The target is a DUF4258 domain-containing protein from the DPANN group.

Target sequence: MGIIYTEYADETIIERKIGKESIKQAIITPDEIVDGKDNRKIAHKIIGDKLLRVVFEKEVKAYIVITAYYTQPRRYIK

Starting nanobody, numbered sequentially along the chain: QVQLVESGGGLVQAGGSLRLSCAASGSISSDNTMGWYRQAPGKQRELVAAIDSDGVTAYADSVKGRFTISRDNAKNTVYLQMNSLKPGDTAVYYCNLYVMRGISIDRYWGQGTQVTVSS

The predicted pose of the binder on its target:
Amino acid sequence: MGIIYTEYADETIIERKIGKESIKQAIITPDEIVDGKDNRKIAHKIIGDKLLRVVFEKEVKAYIVITAYYTQPRRYIK
Amino acid sequence: QVQLVESGGGLVQAGGSLRLSCAASGSISSDNTMGWYRQAPGKQRELVAAIDSDGVTAYADSVKGRFTISRDNAKNTVYLQMNSLKPGDTAVYYCNLYVMRGISIDRYWGQGTQVTVSS
Repeated sequence: MGIIYTEYADETIIERKIGKESIKQAIITPDEIVDGKDNRKIAHKIIGDKLLRVVFEKEVKAYIVITAYYTQPRRYIK
Repeated sequence: QVQLVESGGGLVQAGGSLRLSCAASGSISSDNTMGWYRQAPGKQRELVAAIDSDGVTAYADSVKGRFTISRDNAKNTVYLQMNSLKPGDTAVYYCNLYVMRGISIDRYWGQGTQVTVSS
């Protein structure tokens, strides 16, 4: 099982200056996983003083990263 | 019930190498991540490296290129090969296991093993 980035995800993580190592950390060592829309999951990982949110789908052979962004932890704490 | 047993820590000179091992026993789902965190005195516990059951790895920037994580799924054992050690790597290293069942995460910690890197 590997990690695949959609074209949208590749564009947005570059634009938002998010490292792929941080995305991998969020997916395989999450602080929290919550349900999203359309059979998607959202991994939450605190990195420094920000919360990294990674929207992904888990398929049989891969994690498919849809998008990611940093936000303030108080929006999604608990 | 899951138990984690760490080994391989110790004292080593700067530039040297150590290999840490951690064996997990008990009931573990196929969707899991094993890894290593470390904590130096007065500092927060930080991720060093992690590897999931399918071999996806993640590393802290500070150790990438020097440390290599690997696992033996048949033995539920994770290894951390630590090369080119620096005094700044001195810490207690904790084995960690995430067991994931949907959105539910169970986390397990070892008791820690001391790694001391002298100049």

All structures and binding effects described here are inferred by computation rather than observed in experiments.

## Variant 1: D52W/A58S

Both substitutions lie in the binder's CDR2. Asp52 rests against target Ile28 and hydrogen-bonds to Tyr63, while Ala58 touches target Lys24 and Gln25. The variant's affinity is estimated to be lower than that of the starting design, which remains the parent sequence, the one used for the next substitutions.

Trp52 contacts target Ile28 and Tyr63, and Ser58 hydrogen-bonds to target Glu21 and Gln25. Other hydrogen bonds appear, but binder Val56 loses its packing against target Gly2, Ile3 and Ile28, which may outweigh those gains.

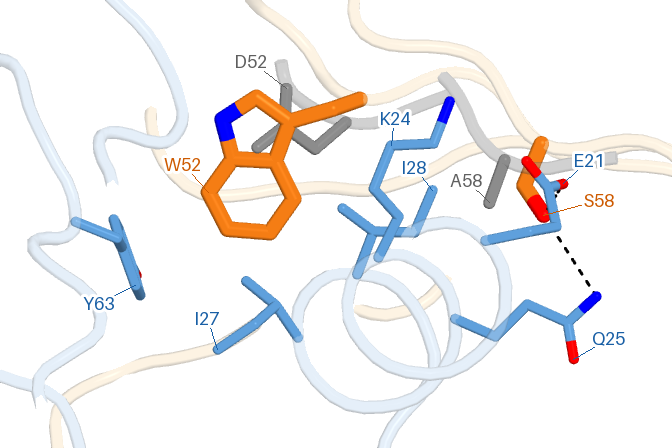
D52W/A58S near target Glu21, Gln25, Ile28 and Tyr63, with old side chains gray, new ones orange and target residues blue. Dashes in these pictures mark polar contacts in a single prediction; the description keeps to bonds found in a majority of the models.

## Variant 2: A58R/R107W

Binder Ala58 lies against the target helix at Lys24 and Gln25, and Arg107 in CDR3 hydrogen-bonds to the target backbone at Pro30 and Asp31. For the binder carrying A58R/R107W, association is predicted to be strongly disfavored, and the pair is dropped.

No reliable binding arrangement emerges. Crowding at the helix and loss of the backbone hydrogen bonds are both plausible causes.

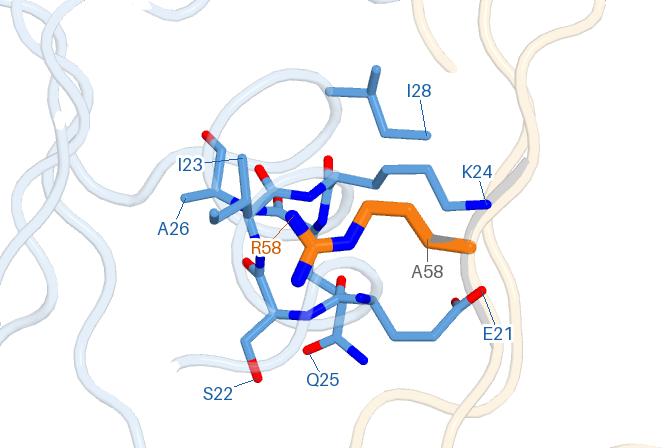
A58R laid onto the earlier design's pose, near target Glu21, Lys24, Gln25 and Ile28.

## Variant 3: I103T

Ile103 in CDR3 lies against Ile33 and Val34 on a target strand. With I103T, the modelled complex stays about as stable as before, and the parent sequence is kept.

Threonine reaches the same residues, although binder Met100 loses contact with target Ile28. Being beta-branched like isoleucine probably lets it fill much the same role.

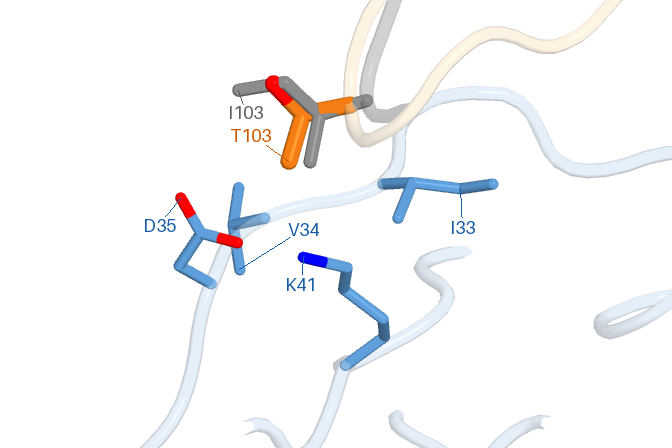
I103T beside target Ile33, Val34, Asp35 and Lys41.

## Variant 4: M100F

Met100 in CDR3 touches target Ile28 and Pro30. Modelling suggests that, upon M100F, the binder gains affinity, and this variant becomes the parent sequence.

Phe100 sits against target Pro30 and Ile33. A flat, rigid ring may cover this nonpolar patch better than flexible methionine, while giving up less freedom on binding.

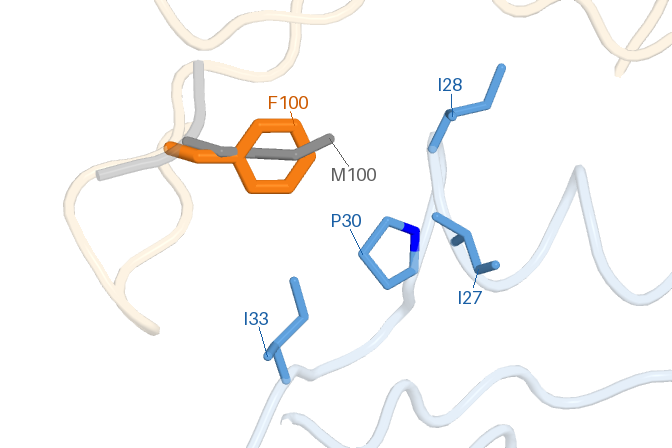
M100F with target Ile27, Ile28, Pro30 and Ile33.

## Variant 5: Y98Q/I103T

In CDR3, Tyr98 contacts target Thr29 and Pro30, while Ile103 now touches target Ile33, Val34 and Lys41. In this variant, predicted recognition of the target is improved, and both substitutions are carried forward.

Gln98 only grazes the target, Thr103 keeps Ile33 and Val34, and binder Ile105 loses target Pro30. These contacts do not explain the gain. The earlier neutrality of I103T points toward the removal of tyrosine, but that comparison used a different parent sequence.

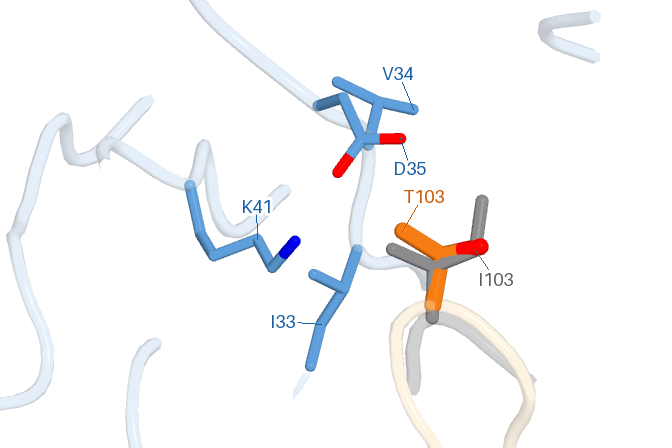
I103T next to target Ile33, Val34, Asp35 and Lys41.

## Variant 6: D54L

In the current parent sequence, Asp54 of CDR2 forms a salt bridge with target Lys58. The D54L variant's affinity is estimated to be higher, so leucine is adopted.

Leu54 nestles against target Lys61, Ala62 and Tyr63. Binder Asp52 also gains packing against target Tyr63, as does binder Val56 against target Lys24. Surface salt bridges often contribute little because water competes for the charges, so nonpolar burial probably makes a good trade here.

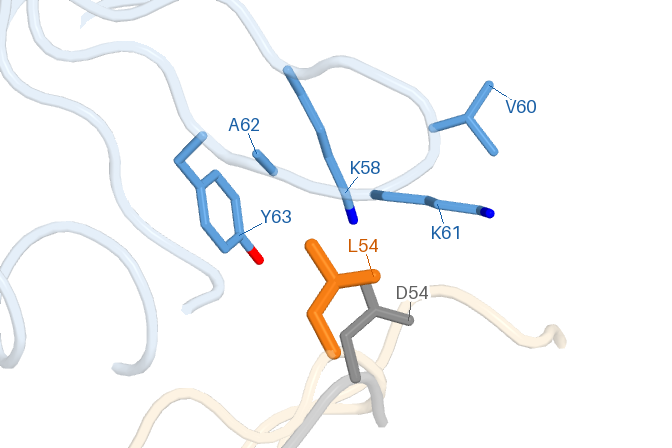
D54L among target Lys58, Lys61, Ala62 and Tyr63.

## Variant 7: V56I

Val56 in CDR2 is surrounded by target Gly2, Ile3, Lys24, Ile28 and Tyr63. For the binder carrying V56I, computed association is on par with the parent sequence, and valine stays.

Isoleucine touches the same residues. The site apparently accepts a slightly larger aliphatic side chain without rewarding it.

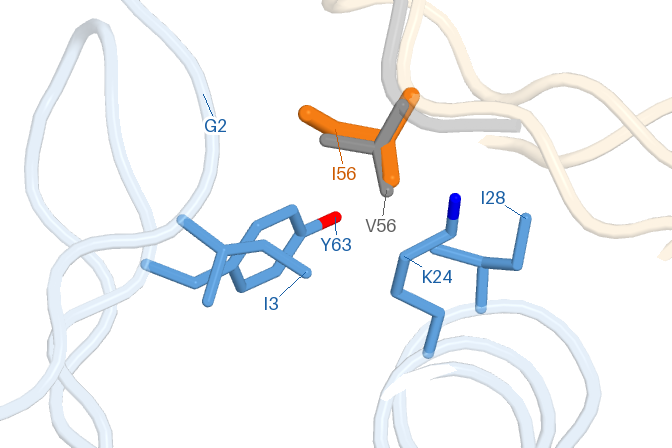
V56I with target Gly2, Ile3, Lys24, Ile28 and Tyr63.

## Variant 8: A50Y/F100M

Ala50 in CDR2 just brushes target Ile28 and Thr29, while binder Phe100 covers target Pro30 and Ile33. Owing to A50Y/F100M, the complex is predicted to weaken greatly, and neither change is kept.

The binder shifts position. Tyr50 finds no lasting contact, Met100 moves to target Arg40 and Ile66, and binder Leu47 and Ala58 lose packing on the target helix. Methionine was compatible with the original arrangement, so a lack of room for tyrosine is the likelier cause of the shift, though A50Y is not tested alone.

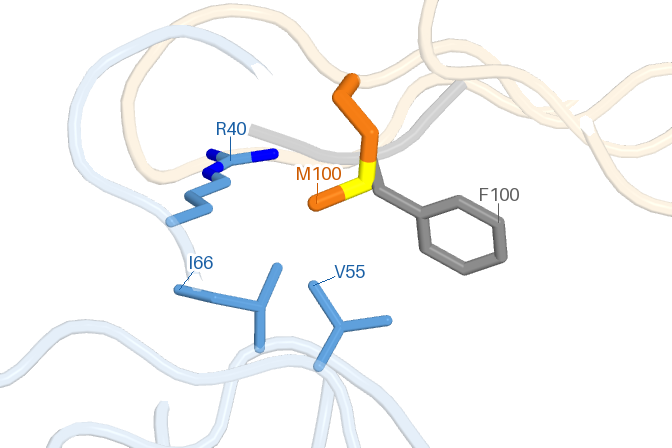
F100M with the old binder laid onto the new pose, near target Arg40, Val55 and Ile66.

## Variant 9: V56Q/I105Y

Binder Val56 occupies the site lined by target Ile3, Ile28 and Tyr63, and Ile105 in CDR3 rests on target Glu32 and Ile33. In this variant, recognition is predicted to be far poorer than in the parent sequence, which stands.

The binder cannot be placed with confidence, so its new contacts are unknown. A polar amide in a largely nonpolar site could be responsible, as could a bulky ring against the strand.

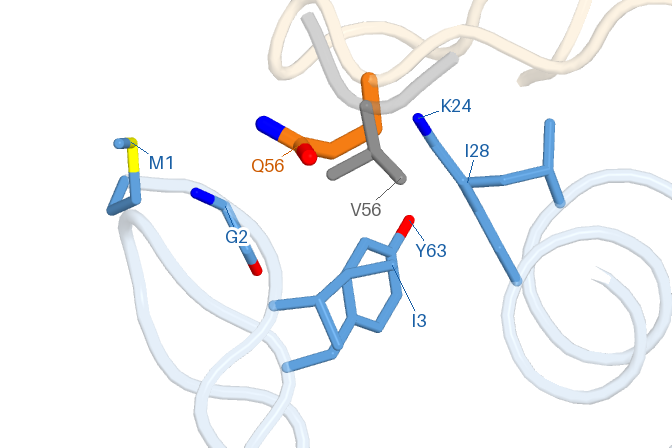
V56Q near target Gly2, Ile3, Lys24, Ile28 and Tyr63.

## Variant 10: G102F/I105R

In CDR3, Gly102 skims target Ile33, and Ile105 contacts target Glu32 and Ile33. Modelling suggests that, upon G102F/I105R, the binder loses affinity, so the pair is set aside.

Phe102 makes no consistent contact. Arg105 leans on target Pro30 and hydrogen-bonds to the target backbone at Pro30 and Asp31, while binder Thr103 loses its packing on target Ile33 and Val34. Either substitution might reshape the loop, and the new hydrogen bonds seem not to repay the lost packing.

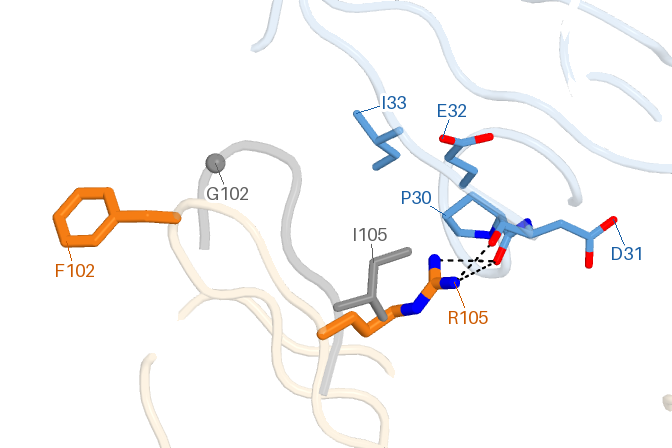
G102F/I105R with target Pro30, Asp31, Glu32 and Ile33.

## Variant 11: D31S/Q98L

Binder Asp31, in CDR1, forms a salt bridge with target Lys58, and binder Gln98 lightly touches target Ile28, Thr29 and Pro30. The variant's affinity is estimated to be close to that of the parent sequence, which is retained.

Ser31 hydrogen-bonds to Lys58, and Leu98 lies against Thr29. Both changes may be minor, or their effects may cancel.

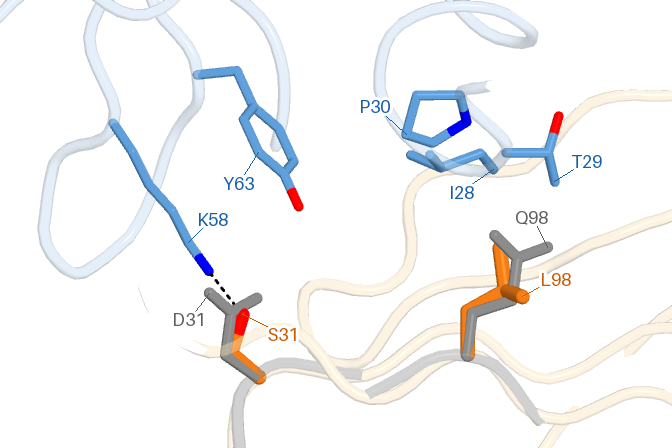
D31S/Q98L near target Ile28, Thr29, Pro30 and Lys58.

## Variant 12: V56Y

Binder Val56 contacts target Gly2, Ile3, Lys24, Ile28 and Tyr63. For the binder carrying V56Y, modelled association is strongly disfavored, and valine remains.

Tyr56 keeps Gly2 and Tyr63 and hydrogen-bonds to the backbone of target Lys61, but gives up Ile3, Lys24 and Ile28. Binder Leu54 also loses target Ala62 and Tyr63. The ring is probably too large for a site that fits valine or isoleucine, and appears to displace its neighbor.

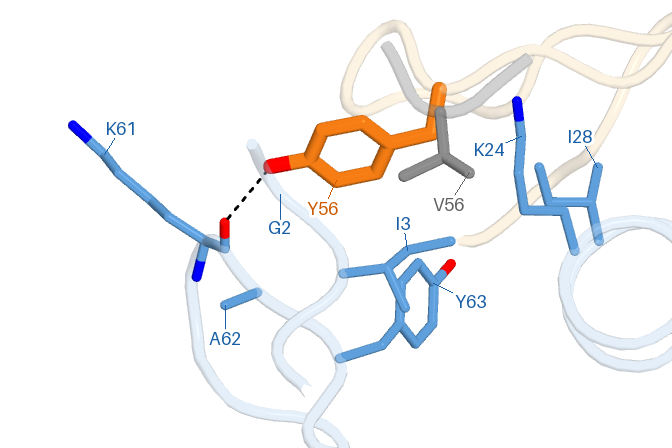
V56Y among target Gly2, Ile3, Ile28, Lys61 and Tyr63.

## Variant 13: I51Q

Ile51 in CDR2 has only marginal contact with target Ile28. With I51Q, the complex is expected to hold about as well as before, and the parent sequence is unchanged.

Glutamine is just as peripheral, which suggests that this side chain contributes little to the interface.

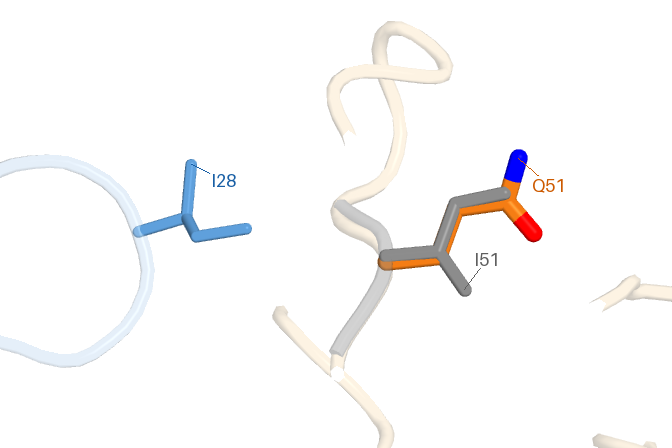
I51Q beside target Ile28.

## Variant 14: D31G

Binder Asp31 pairs with the positive charge of target Lys58. Modelling suggests that, upon D31G, the binder roughly retains its affinity, and the substitution is not adopted.

Glycine scarcely reaches Lys58. Together with the serine variant, this implies that the salt bridge is dispensable.

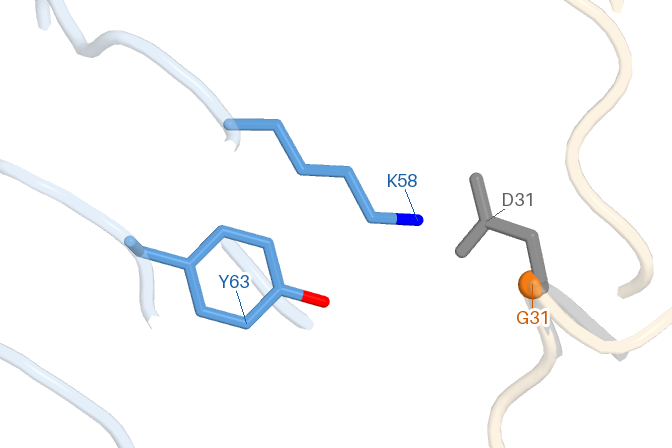
D31G near target Lys58 and Tyr63.

## Variant 15: F100G/T103S

In CDR3, Phe100 lies on target Pro30 and Ile33, and Thr103 on target Ile33 and Val34. In this variant, computed recognition is poorer than in the parent sequence, and both changes are discarded.

Gly100 has no stable contact, and Ser103 only brushes Ile33. Reduced nonpolar coverage is the likely cost, although its division between the two positions is unknown.

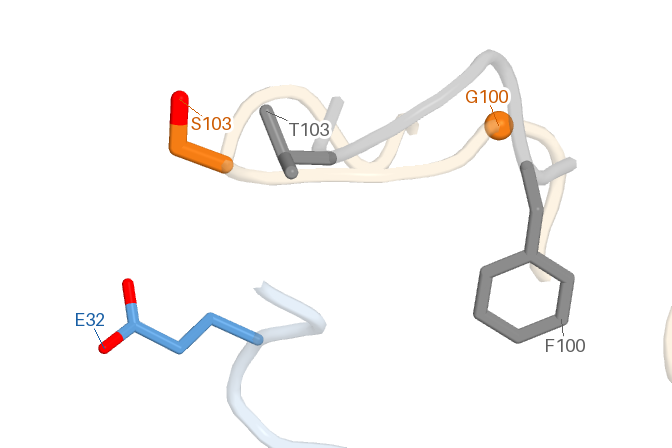
F100G/T103S with the old binder laid onto the new pose, near target Glu32.

## Variant 16: Q98S

Binder Gln98 sits at the edge of contact with target Ile28, Thr29 and Pro30. The Q98S variant's affinity is estimated to be close to that of the parent sequence, so glutamine stays.

Serine makes no persistent contact, suggesting that this position need not touch the target.

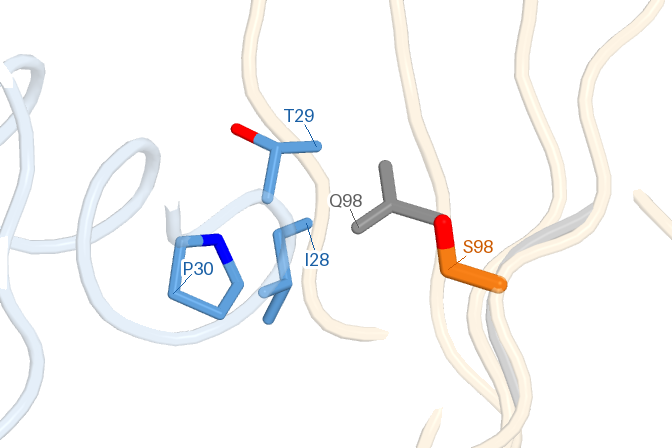
Q98S with target Ile28, Thr29 and Pro30.

## What the predictions favor

The best design overall is variant 6, which carries D54L/Y98Q/M100F/I103T. Its interface is modelled with confidence, and it is predicted to bind far better than the starting nanobody.

Final sequence: QVQLVESGGGLVQAGGSLRLSCAASGSISSDNTMGWYRQAPGKQRELVAAIDSLGVTAYADSVKGRFTISRDNAKNTVYLQMNSLKPGDTAVYYCNLQVFRGTSIDRYWGQGTQVTVSS

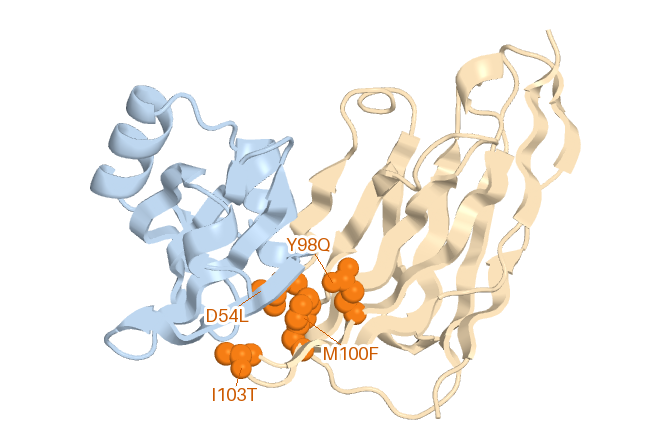
The final complex, with the target pale blue, the binder pale orange and side chains that differ from the start as orange spheres.

The predictions favor well-fitted nonpolar packing in two regions. In CDR2, they prefer leucine at 54 against target Lys61, Ala62 and Tyr63, and valine or isoleucine at 56 among target Ile3, Ile28 and Tyr63. In CDR3, they prefer phenylalanine at 100 over target Pro30 and Ile33. Threonine or isoleucine at 103 and isoleucine at 105 continue that coverage along the target strand.

The favored design also keeps small alanines at binder positions 50 and 58, the hydrogen bond from Asp52 to target Tyr63, and those from Arg107 to the target backbone. These positions, like 105, were changed only in pairs, so their individual importance is uncertain. Binder Thr33, Leu47, Thr57, Tyr59 and Lys64 contact the target helix but were never varied. Binder positions 31 and 51 appear tolerant, and 98 accepts glutamine, leucine or serine.

The predictions argue against tyrosine at binder position 56, against shrinking 100 and 103 together and, less certainly, against bulky residues at 50, 52 or 58. On this target, they give little reason to add a hydrogen bond or preserve a salt bridge at the expense of close nonpolar packing.